Scientist: The target is the bacterial Holliday junction resolvasome RuvABC ATP-dependent DNA helicase subunit, possibly just one domain of it.

Target sequence: MNPPTPSAANADFATTEAIAAITRITNGNFRLTTRLVDQIERVLEINQLSTVTKEVVEAARENLVIGIM

Starting nanobody, numbered sequentially along the chain: QVQLVESGGGLVQPGGRLRLSCAASGFTLPVLNMQWYRQSPGTERELVAAIITIIGQTDYGDSVKGRFTISRDNAKTTVYLEMNSLKPEDTATYYCSARLNEVNYWGRGTQVTVSS

Backbone model:
Amino acid sequence: MNPPTPSAANADFATTEAIAAITRITNGNFRLTTRLVDQIERVLEINQLSTVTKEVVEAARENLVIGIM
Amino acid sequence: QVQLVESGGGLVQPGGRLRLSCAASGFTLPVLNMQWYRQSPGTERELVAAIITIIGQTDYGDSVKGRFTISRDNAKTTVYLEMNSLKPEDTATYYCSARLNEVNYWGRGTQVTVSS
């Protein structure tokens, strides 16, 4: 049995392009990935989005650069 | 409303295997960073494993590398900890954690006891 759940009707939280962008930006650095993901979540929340798109990742990257300083 | 529920703990012999599960619910955003921690009496809570759910990137504590594996289900709302080659030193309460908006949320923990 492989039923979808109501809260996970969109089982793919991220597009292929977004995953590739995260991988490229972070290059296997887990600490940087954690920081980028923190910003991704903020972008999702502020914009009331539920899917991680390439645009969301790029916006999160910009926030991360500013927040580092 | 946010809830993390661990299961799968128990008593196991040295060298044995155990699989822990953590189901996350009540979050209004995708939870992208989930972890397992453990704590024994008289010690500090230590990171066991972490996963970035959407890309599958993982990280492990030094004491469990090569023996434990963190993974997630297709829906990315449940994470697992597969524990192999268990040692008495792995005896601890294991806690699931989800990091969302720089805040860690914690489950109540599940006990793992490795003893002959």
């Amino acid at each position: 049995m492989n039923p979808p759940t109501p809260s996970a009707a969109n089982a793919d939280f991220a597009t292929t392009e977004a995953i590739a962008a995260i991988t490229r930006i972070t290059n296997g650095n887990f600490r940087l990935t954690t920081r980028l993901v923190d910003q991704i979540e903020r972008v999702l929340e502020i914009n009331q989005l539920s899917t991680v798109t390439k645009e969301v990742v790029e916006a999160a990257r910009e926030n991360l650069v500013i927040g580092i300083m | 409303q946010v809830q993390l529920v661990e299961s799968g703990g128990g008593l196991v012999q040295p060298g044995g295997r155990l699989r822990l599960s953590c189901a996350a619910s009540g979050f209004t955003l995708p939870v992208l960073n989930m972890q397992w921690y453990r704590q024994s009496p008289g010690t500090e809570r230590e990171l066991v494993a972490a996963i970035i759910t959407i890309i599958g990137q993982t990280d492990y504590g030094d004491s469990v590398k090569g023996r434990f594996t963190i993974s997630r289900d297709n829906a990315k709302t449940t994470v697992y900890l597969e524990m192999n080659s268990l040692k008495p030193e792995d005896t601890a309460t294991y806690y699931c954690s989800a990091r969302l908006n720089e805040v860690n949320y914690w489950g109540r923990g599940t006990q793992v006891t490795v003893s002959s």

Colleague: All structures and changes in binding here are computed predictions, and no measurement has confirmed them.

Scientist: What does R99->I do in the binder's CDR3?

Colleague: The predicted effect is negative. R99 forms a salt bridge with the target's D38, whereas isoleucine has no charge and only grazes the target's E41. New contacts appear at binder L32, I52 and N101, but they apparently cannot make up for the lost charge pair. The starting design remains the current lead.

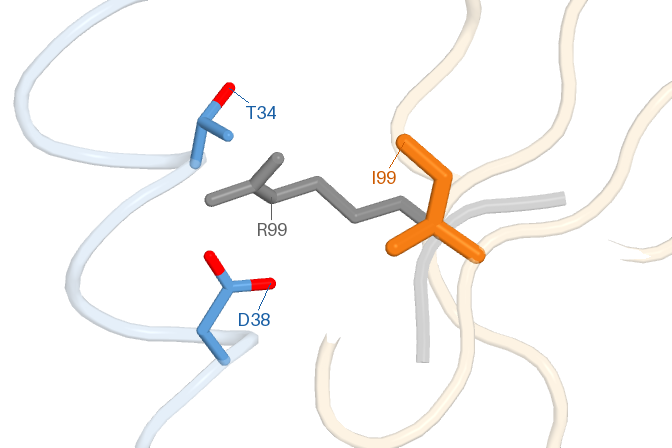
R99->I beside target T34 and D38, with the old side chain gray, the new one orange and target residues blue. The close-ups each come from a single predicted structure, whose polar contacts are dashed; the text goes by what most predictions agree on, which may be fewer bonds.

Scientist: And L32->G, in CDR1?

Colleague: It ranks worse. The leucine rests against target V37, I40 and E41. Glycine makes a backbone hydrogen bond to E41 but has no side chain to cover that largely nonpolar patch, which probably explains the decline. Binder P30 also loses touch with target L44.

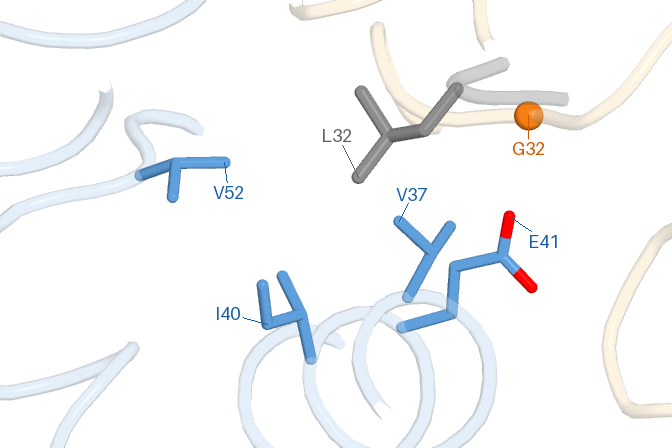
L32->G with target V37, I40, E41 and V52.

Scientist: How does L100->Q fare in CDR3?

Colleague: It scores above the starting design and becomes the current lead. Leucine lies against target E41, while glutamine only brushes it. Elsewhere, binder E102 gains a salt bridge with target R42 and binder Q57 settles against target T33, although binder L32 loses its contact with E41. The benefit may be indirect, or a polar side chain may better suit these charged surroundings.

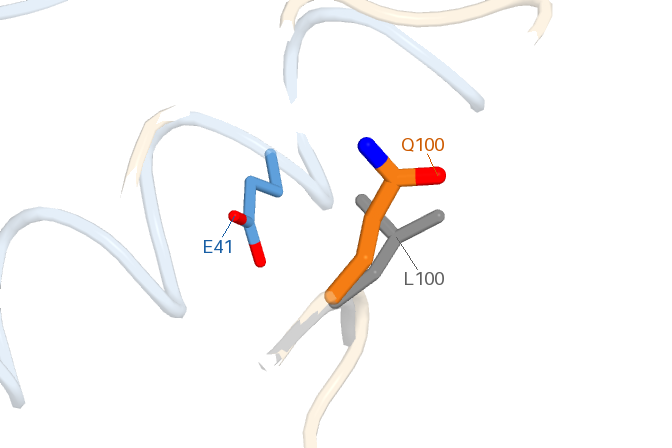
L100->Q next to target E41.

Scientist: What happens with T58->I, in CDR2?

Colleague: It ranks far worse than the current lead. Threonine skims target F30, and isoleucine makes no lasting contact at all. The neighboring binder Q57 stops resting against target T33, while binder L32 and I54 pick up contacts. These small changes hardly explain so large a drop, though the threonine may support the loop's shape.

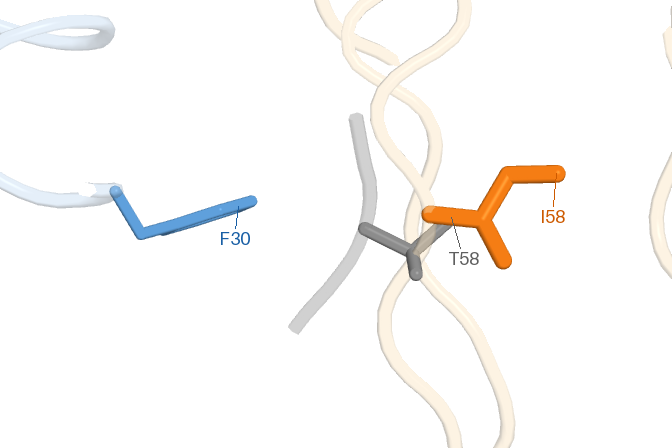
T58->I near target F30.

Scientist: What about G56->V in the same loop?

Colleague: The predicted effect is negative. Neither residue stays in touch with the target, but binder I54 loses its contact with target F13. Glycine allows backbone angles that valine resists, so it may help this loop turn and present its neighbors.

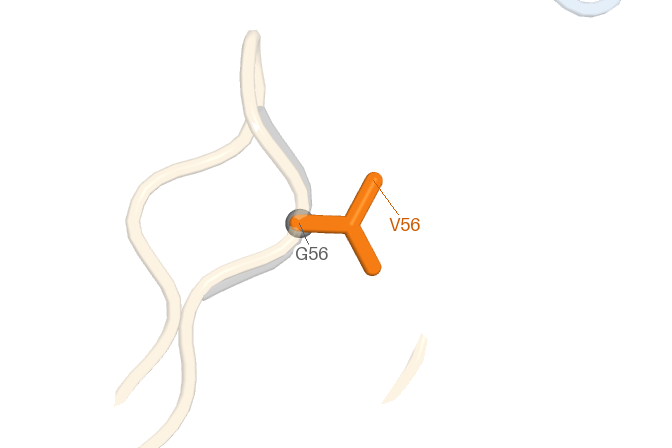
G56->V, with no target residue close enough to be drawn.

Scientist: Back in CDR1, how does L32->I compare?

Colleague: It scores level with the current lead, so leucine stays. Isoleucine keeps the contact with target V37 and adds target F13, while binder L29 and P30 lose contacts with target E45 and L44, respectively. Taken with the glycine result, this suggests that nonpolar bulk matters more here than the exact branching.

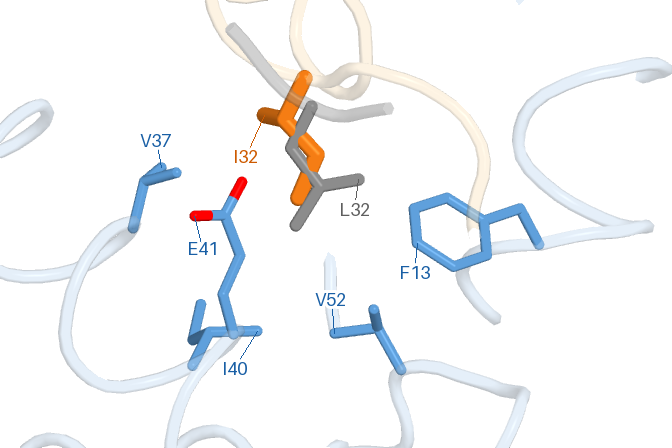
L32->I among target F13, V37, I40, E41 and V52.

Scientist: What comes of Q100->A?

Colleague: That substitution scores below the current lead. Both side chains only brush target E41, but with alanine, binder N101 loses its hydrogen bond to target E45 and binder P30 leaves target L44. Simply removing leucine therefore seems not to explain the earlier gain. Glutamine may help position the surrounding loop.

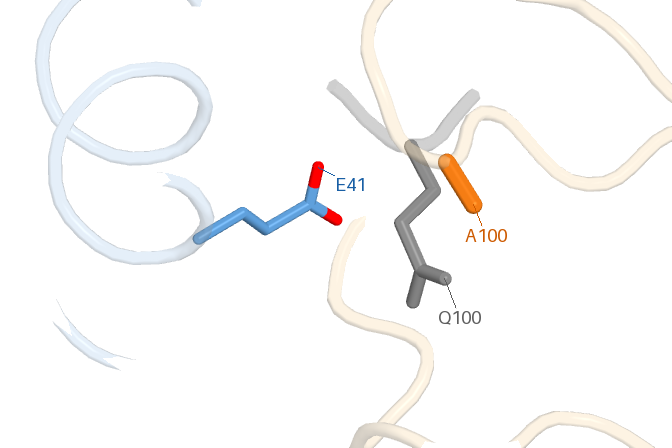
Q100->A beside target E41.

Scientist: And Q57->L, in CDR2?

Colleague: The predicted effect is neutral, and glutamine is kept. It hydrogen-bonds to target T33 and the backbone of target G28, while lying against G28, F30 and T33. Leucine covers the same residues without those bonds. A close fit may be what counts, or the added nonpolar surface may offset the lost bonds.

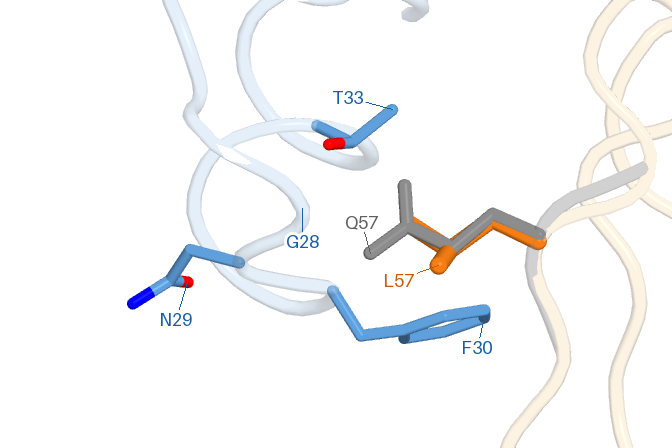
Q57->L with target G28, N29, F30 and T33.

Scientist: How does N101->F do in CDR3?

Colleague: It ranks about the same, leaving the current lead in place. The backbone hydrogen bond to target E41 survives. Asparagine's hydrogen bond to target E45 gives way to a ring lying against E41 and E45, which looks like an even trade.

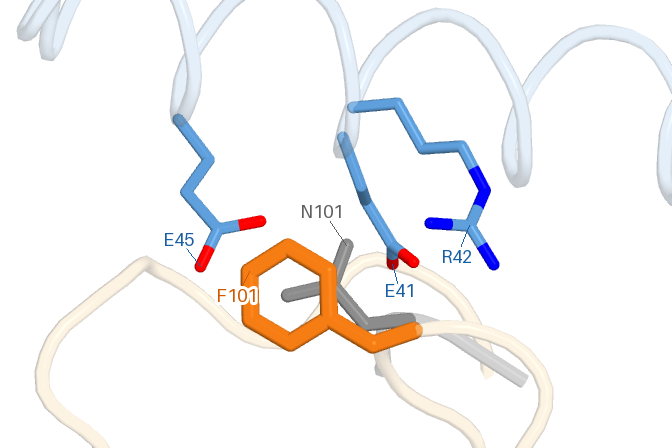
N101->F alongside target E41, R42 and E45.

Scientist: What does the round with I51->Y, in CDR2, show?

Colleague: The predicted effect is strongly negative. Isoleucine lightly touches target F30, whereas tyrosine grazes target A9, and the binder shifts its position. Target F13 gains contacts with binder L32, T53 and N74, but binder I54 loses target F13 and A14, and binder P30 loses target L44. The larger ring probably disturbs how CDR2 sits.

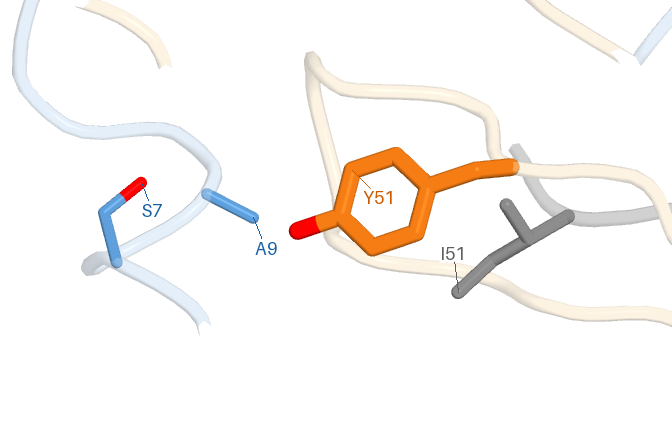
I51->Y with target S7 and A9.

Scientist: And I54->N, further along CDR2?

Colleague: It scores far below the current lead. Isoleucine nestles against target F13 and A14, while asparagine merely skims target D12. Binder I55 also loses target I22, though binder L32 gains target V52. A polar amide is a poor match for this greasy surface, so the likely cause is lost hydrophobic contact.

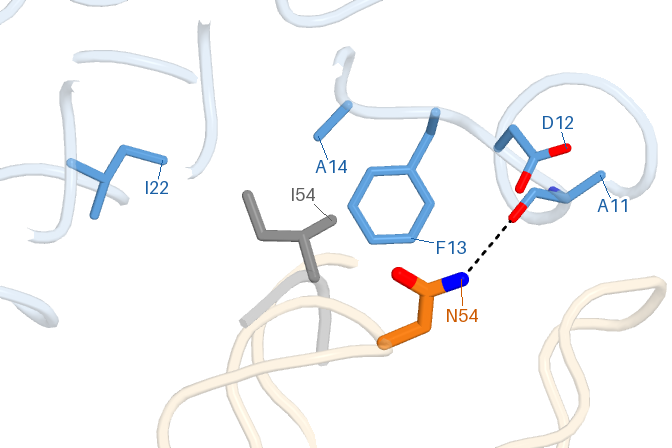
I54->N among target A11, D12, F13, A14 and I22.

Scientist: Where does R99->K rank?

Colleague: It ranks worse. Lysine keeps the positive charge but only grazes target D38 and E41, without arginine's salt bridge. Binder L32 gains contacts and binder E102 no longer sits close to the like-charged D38, yet that is not enough. With isoleucine also falling short, arginine's reach and broad charged tip seem to matter.

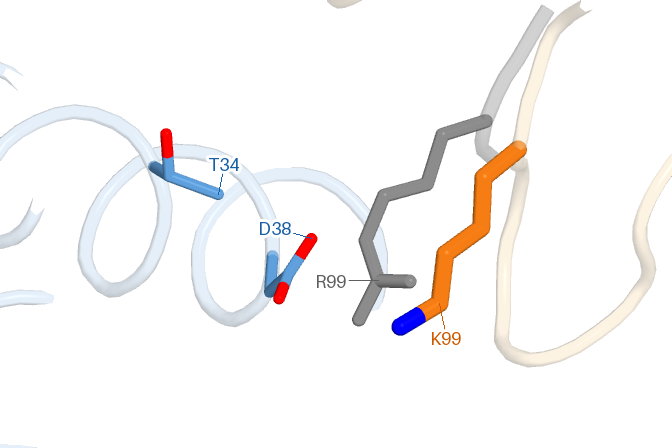
R99->K near target T34 and D38.

Scientist: What about V31->T, in CDR1?

Colleague: It ties with the current lead and is not carried forward. These similarly shaped side chains both sit at the fringe of target F13. Binder L32 gains a contact with F13, and binder Q57 loses some contact with target T33. A hydroxyl seems tolerable at this edge.

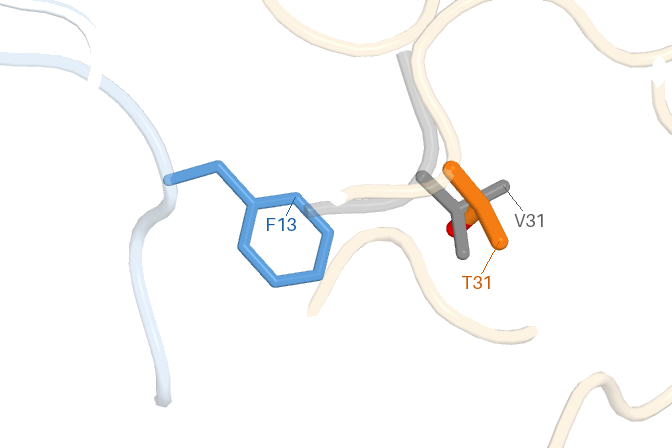
V31->T beside target F13.

Scientist: How does N101->L turn out?

Colleague: The predicted effect is positive, and this becomes the current lead, with Q100 retained. Leucine keeps the backbone hydrogen bond to target E41 and gives up the bond to target E45, but lies across E41, R42 and E45. Binder L32 also gains target F13. Charged residues have nonpolar stems, and leucine may fit these better than phenylalanine, which makes no such contact with R42.

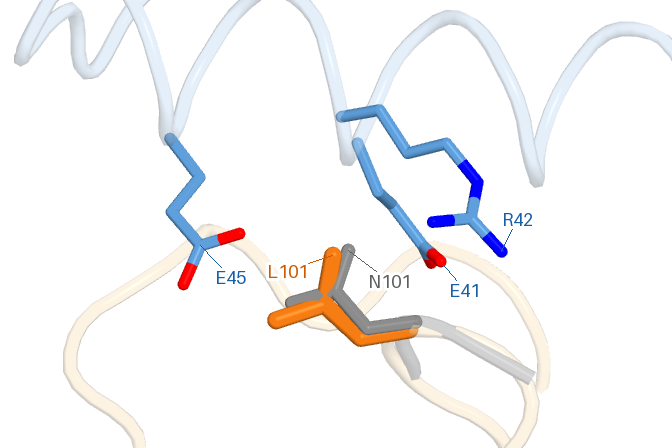
N101->L with target E41, R42 and E45.

Scientist: What does I52->H do in CDR2?

Colleague: It scores about even with the current lead, so isoleucine stays. Histidine preserves the contacts with target F30 and T33 and also reaches target T34, hydrogen-bonding to its side chain and backbone. The cost of taking a polar ring out of water may cancel what those bonds provide.

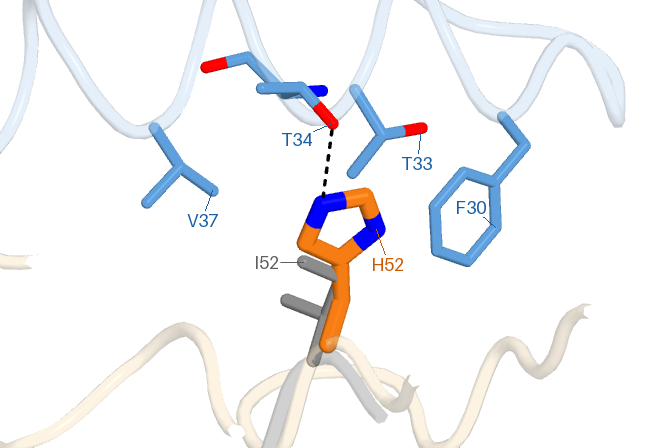
I52->H among target F30, T33, T34 and V37.

Scientist: And N33->Y, in CDR1?

Colleague: It ranks worse. Asparagine hardly reaches target T34, whereas tyrosine presses against both F30 and T34, and binder L32 and I52 gain contacts too. However, binder I55, Q57 and framework K76 lose contacts with target I19, T33 and F13, respectively. The ring may win its own contacts by displacing others.

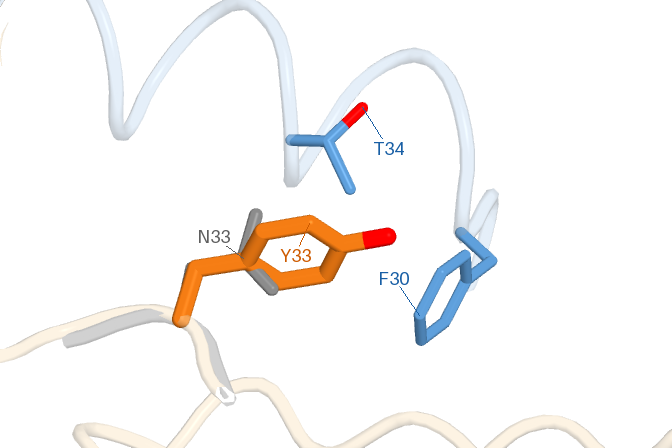
N33->Y next to target F30 and T34.

Scientist: How does I55->W fare in CDR2?

Colleague: It scores below the current lead. Isoleucine sits against target I19 and I22, and tryptophan keeps both while adding target T33. The contacts do not explain the decline, although the bulky ring may be an awkward fit.

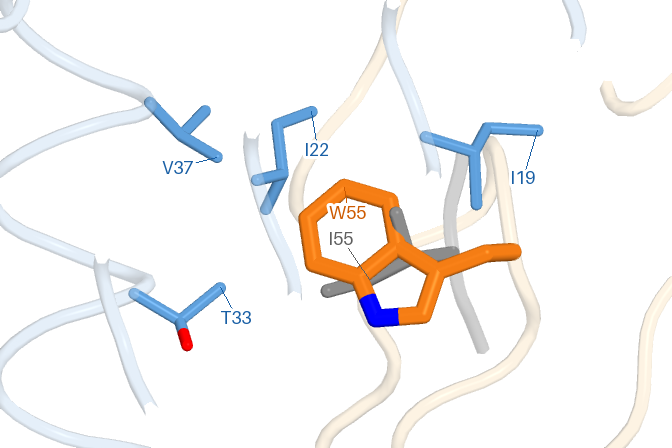
I55->W with target I19, I22, T33 and V37.

Scientist: Which design is best overall?

Colleague: The one carrying L100->Q/N101->L. It ranks far better than the starting design, and its interface is predicted with confidence.

Final sequence: QVQLVESGGGLVQPGGRLRLSCAASGFTLPVLNMQWYRQSPGTERELVAAIITIIGQTDYGDSVKGRFTISRDNAKTTVYLEMNSLKPEDTATYYCSARQLEVNYWGRGTQVTVSS

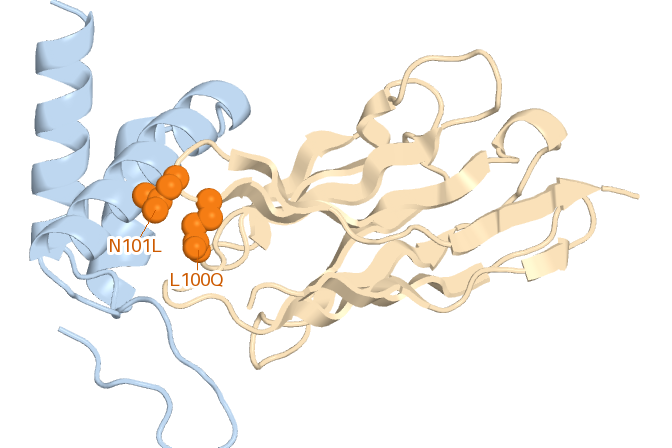
The final complex, with the target pale blue, the binder pale orange and the side chains that differ from the start as orange spheres.

Scientist: So what does this target want from a binder?

Colleague: The predictions favor compact nonpolar side chains over its hydrophobic surface. In CDR2, binder I54 meets target F13, A14 and I22, and binder I55 meets target I19 and I22. Binder I52 and Q57 cover target F30 and T33, with histidine tolerated at 52 and leucine at 57. In CDR1, leucine or isoleucine at 32 suits target F13 and V37. Binder L29 and P30 lie against target L44, though their own substitutions are untested.

On the charged stretch of the target's helix, the predictions favor binder R99 pairing with target D38, and binder L101 lying across target E41, R42 and E45 with its backbone bonded to E41. Glutamine at 100 is preferred to leucine or alanine, and it comes with a salt bridge from binder E102 to target R42.

They argue against replacing R99 even with lysine, stripping the side chain from 32, making 54 polar, or putting large rings at 33, 51 and 55. They also favor keeping binder I51, G56 and T58, which hardly touch the target but may hold CDR2 in shape. Extra contacts or hydrogen bonds alone do not ensure better predicted binding.